The target is a DUF4325 domain-containing protein.

Target sequence: MKNIEISVAKDFSPAPGGRFKSQGDHSGEEFRDDILRPKLDIAIRENITLICNLDGCLGYPSSFLDESFGQLGREMKKKGIDILKYMTFISKDEPSLVENIQHYIRDN

Starting minibinder: MSRSRRRSEAQRRQFIRAVRRFRRALEKGGPPEEVEALMEQLYFFVEDDPDFGPLLEEFLRRL

In silico complex, binder last:
């Protein structure tokens, strides 16, 4: 089975917004529910990697990352699943972003 | 270093980068919608962590 790749900029939005849908367009909640969780579920089921390309966005508010990657990480941890075993990141524009996202995912 | 402290440092680095992106967009005369989106992202940082409020105010004063 071939790995899955998503691009936040191309598959969602080049302008990530706030935490919740109620705060406006392109929220972390929307990204988590509409893009990230469905793709992660496939990757886990098929035992393949979800490759998250983070390049091409204007920037990433901390609340966006926490509500998307962070909340999904906490949610799956309750099921005994470490989502970082099924995800890798591409972030040439901002290499340090990968470490930051990993902190959100691992923060209990 | 505690897990909570590492997360706070990561958030601060992200905020500083967001400030730099917004400043660069202003200096280059970027598209109005990009400038507005970048400014909006700065306010999301402050909403998530009010400790960024004074930093954002100081940055805006220097414009």
């Amino acid at each position: 089975m071939k790995n899955i790749e998503i691009s936040v900029a191309k598959d969602f939005s080049p302008a990530p917004g706030g935490r919740f849908k109620s705060q406006g367009d392109h929220s972390g909640e929307e990204f988590r529910d509409d893009i990230l969780r469905p793709k992660l579920d496939i990757a886990i089921r098929e035992n393949i990697t979800l490759i998250c390309n983070l390049d091409g966005c204007l920037g990433y508010p901390s609340s966006f990352l926490d509500e998307s990657f962070g909340q999904l990480g906490r949610e799956m941890k309750k099921k005994g699943i470490d989502i970082l075993k099924y995800m890798t990141f591409i972030s040439k524009d901002e290499p340090s972003l990968v470490e930051n996202i990993q902190h959100y995912i691992r923060d209990n | 270093m505690s897990r909570s402290r590492r997360r706070s440092e990561a958030q601060r680095r992200q905020f500083i980068r967001a400030v730099r992106r917004f400043r660069r967009a202003l200096e280059k005369g970027g598209p109005p919608e990009e400038v507005e989106a970048l400014m909006e992202q700065l306010y999301f940082f402050v909403e998530d962590d009010p400790d960024f409020g004074p930093l954002l105010e100081e940055f805006l004063r220097r414009l």

Every structure and binding outcome here is a computational prediction, not an experimental measurement.

## Step 1: Positions 44 and 48

Problem: The starting binder has no reliable placement on the target, so Phe44 and Asp48, in its second helix, have no assignable contacts. What does F44Y/D48T do?

Solution: The variant scores below the start, which remains the incumbent. It has no reliable placement either, so contacts cannot explain the difference.

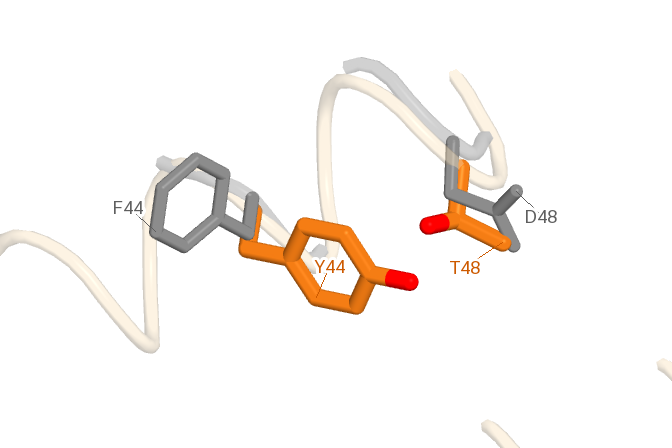
F44Y/D48T, with the old binder overlaid on the new pose, shows old side chains in gray and new ones in orange; target residues, blue elsewhere, are too distant to draw. Here and below, any dashes link polar atoms that lie close in one sampled model; the text counts only contacts that most of the models share.

## Step 2: Positions 3, 14 and 41

Problem: Arg3 and Gln14 in the binder's first helix and Gln41 in its second also lack known partners. How does R3E/Q14I/Q41M fare?

Solution: It is predicted to improve binding and becomes the incumbent. A defined interface appears, with Glu3 against target His103, Ile14 against target Gly59 and Glu94, and Met41 across target Ala15, Pro16, Leu58, Gly59 and Pro61. Nonpolar side chains plausibly suit these largely nonpolar loops, though no single change can be credited.

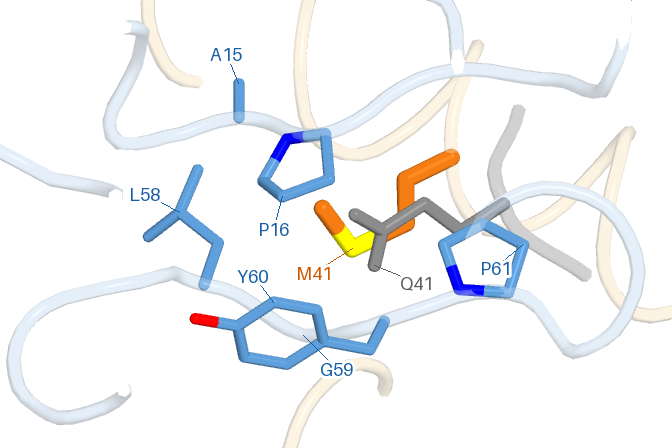
Q41M is shown with target Ala15, Pro16 and Leu58 through Pro61.

## Step 3: Position 18

Problem: Binder Ala18, in the first helix, only grazes target Leu58. What follows from A18L?

Solution: Predicted affinity increases, and the change is kept. Leu18 rests against Leu58, probably covering nonpolar surface that alanine cannot reach. The gain comes despite binder Arg21 losing its packing with Leu58, and binder Phe44 with target Gln23.

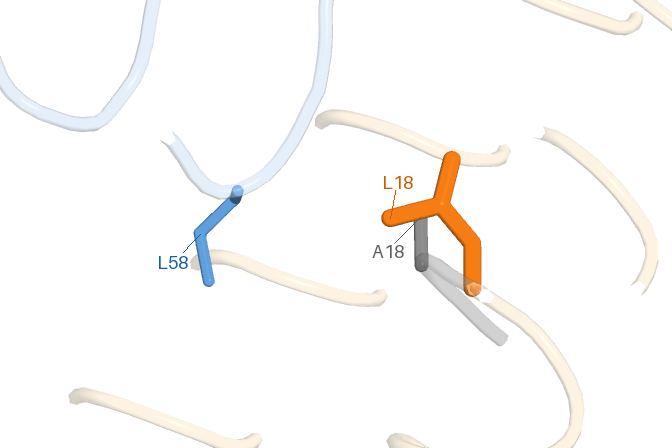
A18L is shown beside target Leu58.

## Step 4: Positions 3 and 13

Problem: Binder Glu3 lies against target His103, near the similarly charged Asp107. Binder Arg13 forms a salt bridge with target Glu94 and a hydrogen bond with Ser96. How does E3D/R13E compare?

Solution: The calculation disfavors it, and the incumbent stands. Asp3 has the same neighbors as before. Glu13 still bonds to Ser96 but sets a negative charge beside Glu94, so attraction turned to repulsion is the likelier cause.

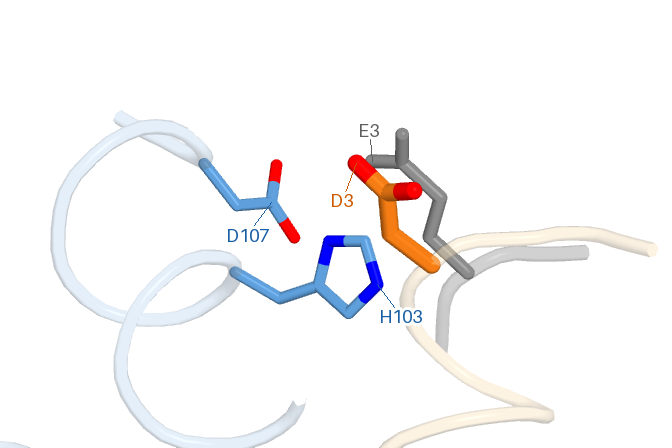
E3D is shown with target His103 and Asp107.

## Step 5: Positions 3 and 21

Problem: Binder Glu3 still sits near target Asp107, while binder Arg21 brushes target Leu58. What is the effect of E3R/R21K?

Solution: The pair is predicted to be tolerated, scoring about level with the incumbent, and is not adopted. Arg3 packs against His103 and makes a salt bridge with Asp107, while Lys21 brushes Leu58. The new charge pair may be worth little because water competes for it.

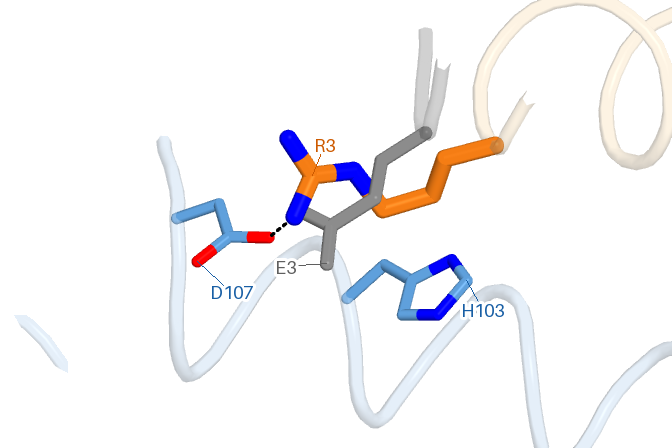
E3R is shown with target His103 and Asp107.

## Step 6: Positions 45 and 48

Problem: Binder Phe45 packs against target Tyr60 and Pro61. Binder Asp48 nestles against target Ser62 and Ser63, hydrogen bonding to their backbone and the Ser63 side chain. What happens with F45I/D48Y?

Solution: It scores far below the incumbent and is dropped. The model can no longer place the binder reliably. A bulky tyrosine probably cannot reproduce aspartate's compact bonding, although the branched Ile45 may contribute.

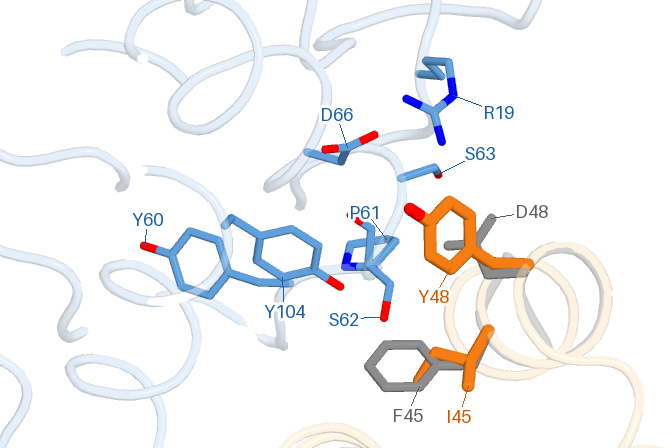
F45I/D48Y is overlaid on the earlier pose, with target residues including Tyr60 through Ser63.

## Step 7: Position 17

Problem: From the first helix, binder Arg17 hydrogen bonds to the backbone of target Asp93 and forms a salt bridge with Glu94. How does R17N fare?

Solution: Predicted affinity decreases, so arginine stays. Asn17 makes no lasting contact, presumably lacking both the reach and the positive charge to engage this acidic loop.

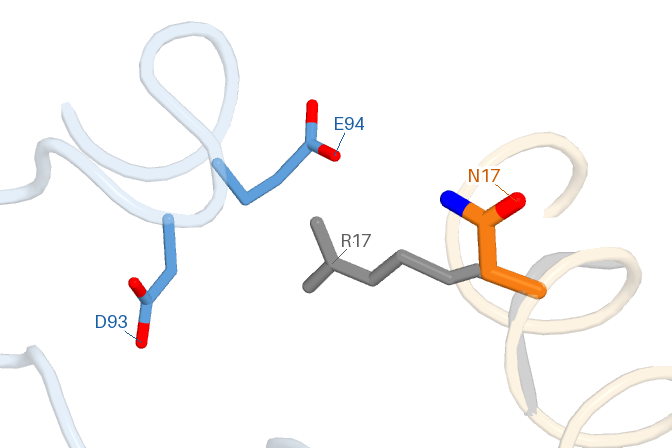
R17N is shown with target Asp93 and Glu94.

## Step 8: Positions 38 and 48

Problem: In the binder's second helix, Leu38 leans on target Leu58 and Asp48 bonds to target Ser62 and Ser63. What does L38Y/D48E do?

Solution: It is predicted to be severely damaging and is discarded. No dependable pose remains. Glutamate keeps the charge but may be too long for the serine site, and tyrosine may crowd Leu58; the two effects cannot be separated.

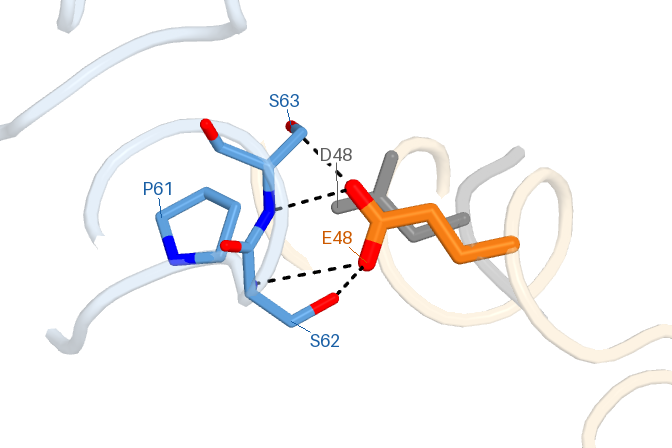
D48E is shown with target Pro61, Ser62 and Ser63.

## Step 9: Positions 18 and 38

Problem: Binder Leu18 and Leu38 both pack against target Leu58. What comes of L18N/L38I?

Solution: The calculation favors the pair, which becomes the incumbent. Asn18 keeps the packing and adds a hydrogen bond to the Leu58 backbone, while Ile38 makes only light contact. Binder Arg21 now also packs against Leu58 and bonds to its backbone. Farther off, binder Arg7 trades a salt bridge with target Asp107 for a hydrogen bond to His103, and binder Glu3 leaves both. Satisfying the loop's backbone may explain the gain, but neither change is tested alone.

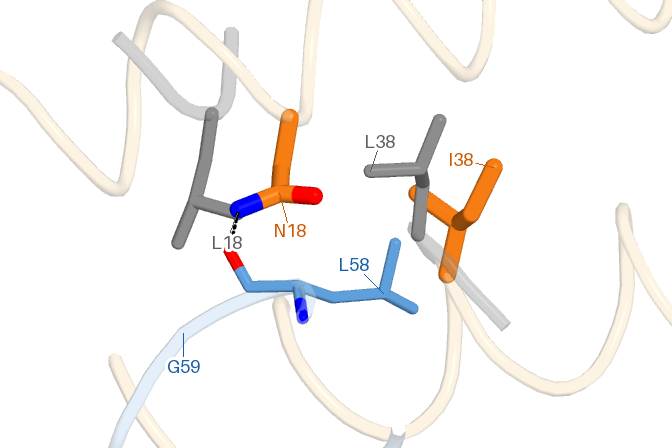
L18N/L38I is shown with target Leu58 and Gly59.

## Step 10: Positions 41, 45 and 48

Problem: Binder Met41 covers target Ala15, Leu58 and Gly59, binder Phe45 meets target Tyr60 and Pro61, and binder Asp48 holds the target's serine pair. How does M41Q/F45Y/D48Y compare?

Solution: Predicted affinity decreases sharply, and the incumbent remains. The binder loses its defined placement. Added polarity at nonpolar contacts could be responsible, as could the loss of aspartate's hydrogen bonds.

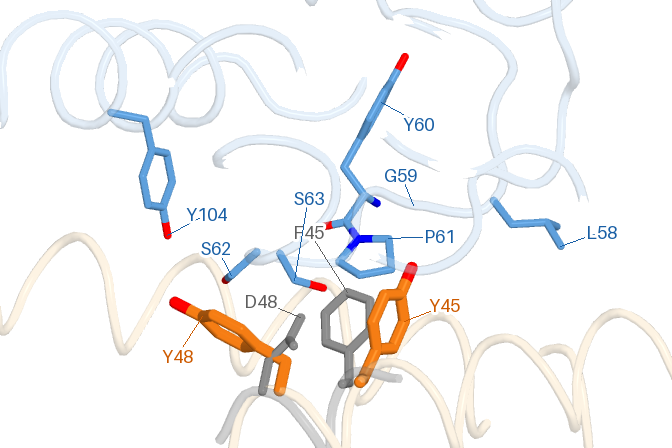
F45Y/D48Y is overlaid on the earlier pose, with target residues including Leu58 through Ser63.

## Step 11: Position 11

Problem: Binder Gln11, in the first helix, hydrogen bonds to target Ser62 and the backbone of Tyr60. What is the effect of Q11N?

Solution: It is predicted to impair binding and is not kept. Asn11 only skims target Ser62 and Asn100, and binder Ile14 loses contact with target Leu97. The shorter amide may hold its polar groups where they find poor partners.

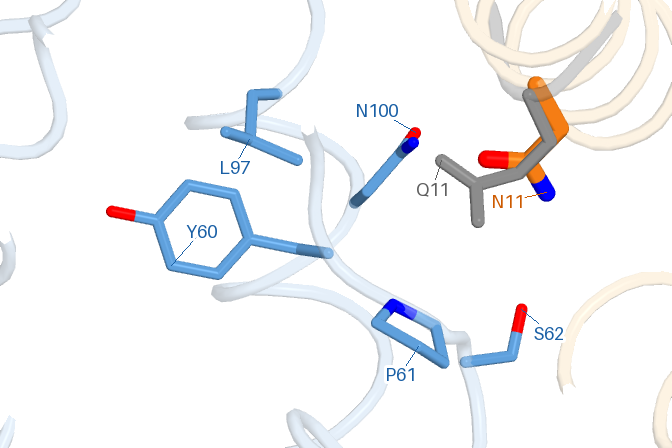
Q11N is shown with target Tyr60, Pro61, Ser62, Leu97 and Asn100.

## Step 12: Positions 11 and 47

Problem: Binder Gln11 bonds to target Tyr60 and Ser62, and binder Glu47, in the second helix, hydrogen bonds to target Gln23. What follows from Q11N/E47L?

Solution: The variant scores far below the incumbent and is set aside. Asn11 bonds to Ser62 but not Tyr60, binder Ile14 again leaves target Leu97, and Leu47 scarcely reaches Gln23. The drop exceeds that for Q11N alone, suggesting that position 47 benefits from a polar side chain.

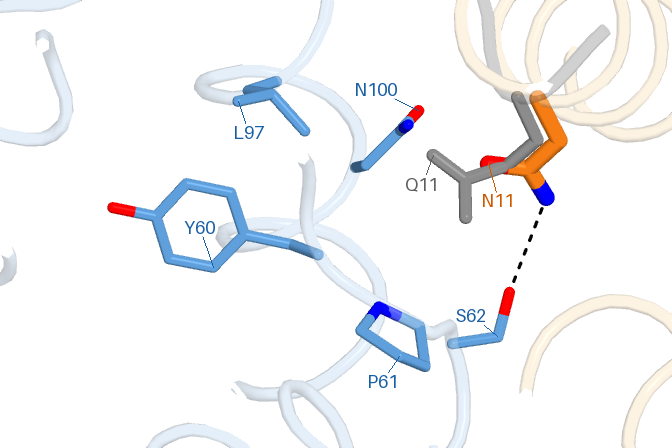
Q11N is shown among target Tyr60, Pro61, Ser62, Leu97 and Asn100.

## Step 13: Positions 11 and 40

Problem: Binder Gln11 has the same hydrogen bonds, while Glu40 in the second helix has no persistent target partner. How does Q11L/E40R fare?

Solution: Predicted affinity is essentially unchanged, and the incumbent stays. Leu11 lightly touches target Tyr60, Ser62 and Asn100, and Arg40 finds no partner. Binder Arg13 and Ile14 lose target Ser96 and Leu97, respectively, but binder Arg6 and Arg7 gain packing with target Glu99, and the Arg7 backbone bonds to Asn100. These gains may offset the losses, so glutamine's hydrogen bonds appear replaceable.

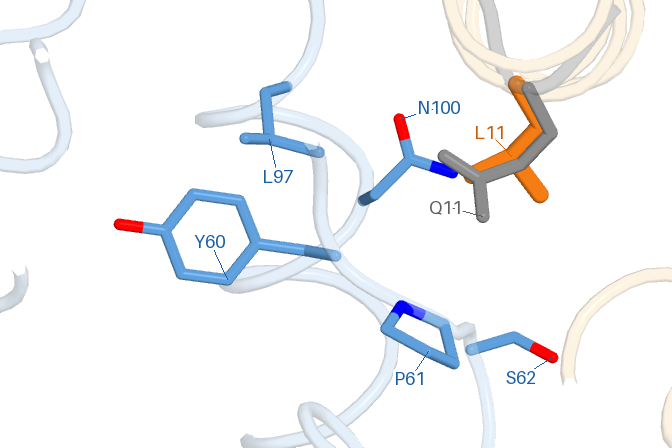
Q11L is shown with target Tyr60, Pro61, Ser62, Leu97 and Asn100.

## Step 14: Positions 13, 17 and 48

Problem: Binder Arg13 engages target Glu94 and Ser96, binder Arg17 now just brushes target Asp93 and Glu94, and binder Asp48 bonds to the target serines. What does R13A/R17E/D48N do?

Solution: The calculation strongly disfavors it, leaving the incumbent in place. No reliable pose emerges. Plausibly, the acidic loop loses its positive partners and repels Glu17, while neutral Asn48 accepts hydrogen bonds less well.

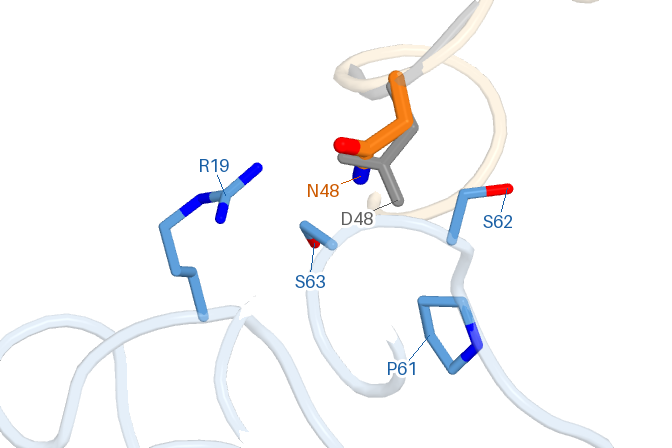
D48N is overlaid on the earlier pose, with target Arg19, Pro61, Ser62 and Ser63.

## Step 15: Positions 7 and 41

Problem: Binder Arg7 lies along target Asn100 and His103, hydrogen bonding to the latter. Binder Met41 covers target Ala15, Leu58 and Gly59. What happens with R7N/M41R?

Solution: It is predicted to impair binding greatly and is dropped. The binder's placement becomes uncertain. Pressing a charge into methionine's nonpolar site is a likely cost, though Asn7 may share the responsibility.

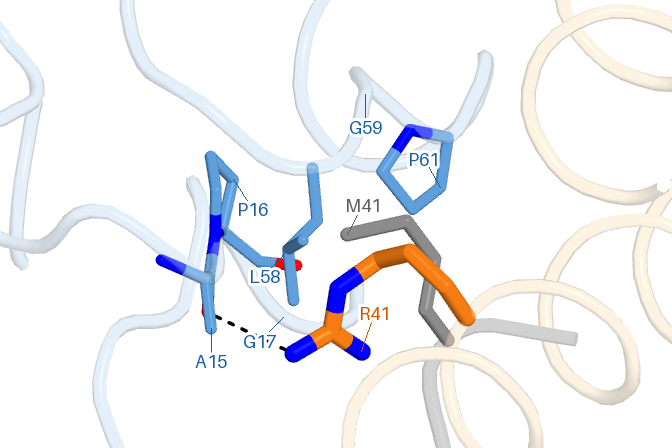
M41R is shown with target Ala15, Pro16, Gly17, Leu58, Gly59 and Pro61.

## Step 16: Positions 7 and 45

Problem: Binder Arg7 contacts target Asn100 and His103, and binder Phe45 packs against target Tyr60 and Pro61. How does R7D/F45L compare?

Solution: The pair is predicted to be advantageous and becomes the incumbent. Asp7 hydrogen bonds to Asn100, Leu45 only grazes Tyr60 and Pro61, and binder Asn18 stops packing against target Leu58. The new bond may help, but with packing reduced, the contacts do not fully explain the gain.

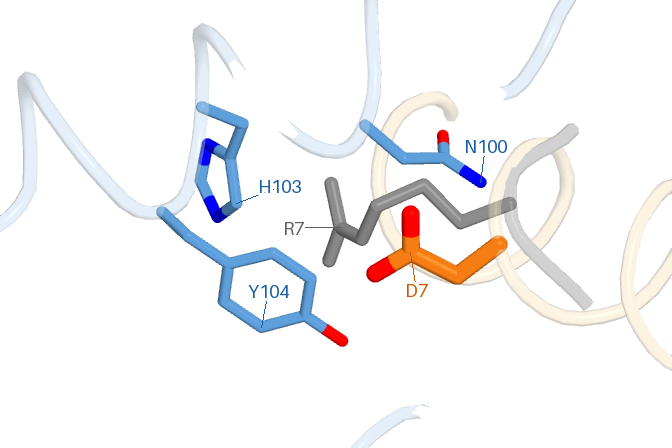
R7D is shown with target Asn100, His103 and Tyr104.

## Step 17: Positions 3, 11 and 44

Problem: Binder Glu3 now packs against and hydrogen bonds to target His103, binder Gln11 bonds to target Tyr60 and Ser62, and binder Phe44 rests on target Gly17, Gly18 and Pro61. What comes of E3R/Q11I/F44E?

Solution: This variant scores far below the incumbent and is discarded. It has no dependable pose. Arg3 and a nonpolar residue at position 11 were each tolerated in other combinations, so suspicion falls mainly on the charged Glu44 replacing a ring suited to glycine and proline surfaces.

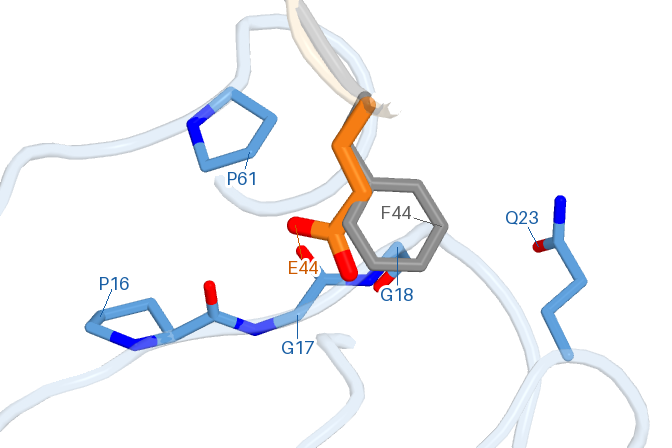
F44E is overlaid on the earlier pose, with target Pro16, Gly17, Gly18, Gln23 and Pro61.

## Step 18: Positions 10, 11 and 44

Problem: Binder Ala10, in the first helix, touches target Glu94. Binder Gln11 bonds to target Tyr60 and Ser62, and binder Phe44 covers target Gly17, Gly18 and Pro61. What is the effect of A10M/Q11N/F44S?

Solution: Predicted affinity decreases, and the incumbent holds. Met10 packs against target Asn100 and Tyr104, Asn11 bonds only to Ser62, and Ser44 retains just Gly17. Binder Asp7, Ile14 and Met41 gain packing, but binder Arg6 loses its salt bridge to target Glu99, Arg13 its bond to target Ser96, and Asp48 its bond to the target Ser62 backbone. The interface seems to shift, with the new packing failing to repay the losses.

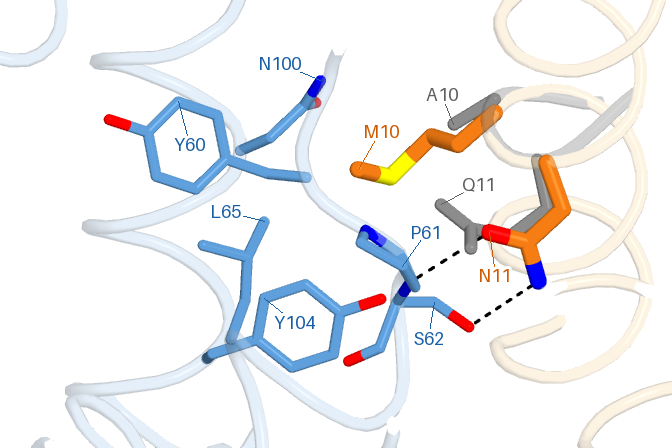
A10M/Q11N is shown with the old binder overlaid on the new pose, among target residues including Tyr60, Ser62, Asn100 and Tyr104.

## What the target wants

The best design comes from step 16 and scores far above the start, with a confidently predicted interface. It carries R3E/R7D/Q14I/A18N/L38I/Q41M/F45L.

Final sequence: MSESRRDSEAQRRIFIRNVRRFRRALEKGGPPEEVEAIMEMLYFLVEDDPDFGPLLEEFLRRL

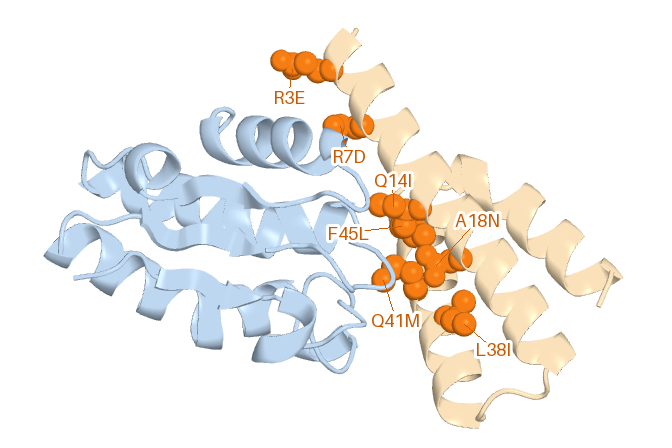
The final complex shows the target in pale blue, the binder in pale orange and side chains that differ from the start as orange spheres.

The predictions favor nonpolar cover for the target's loops, with binder Met41 over Pro16, Leu58, Gly59 and Pro61, binder Phe44 over Gly17, Gly18 and Pro61, and binder Ile38 beside Leu58. At binder position 45, leucine can stand in for the aromatic ring.

Around this patch they favor well-placed polar groups. Binder Asp48 bonds to target Ser62 and Ser63, binder Asn18 and Arg21 to the target Leu58 backbone, and binder Gln11 to target Tyr60 and Ser62. Binder Arg13 and Arg17 supply positive charge to target Glu94. Along the neighboring target helix, binder Glu3, Arg6 and Asp7 meet His103, Glu99 and Asn100, respectively, though position 3 appears permissive.

The calculations argue against acidic residues facing target Glu94, asparagine at binder position 11 or 17, leucine at 47, and polar or charged replacements at 41 and 44. Every variant that replaces Asp48 scores worse and lacks a reliable pose. Each also carries other changes, so the case for aspartate there is consistent but indirect.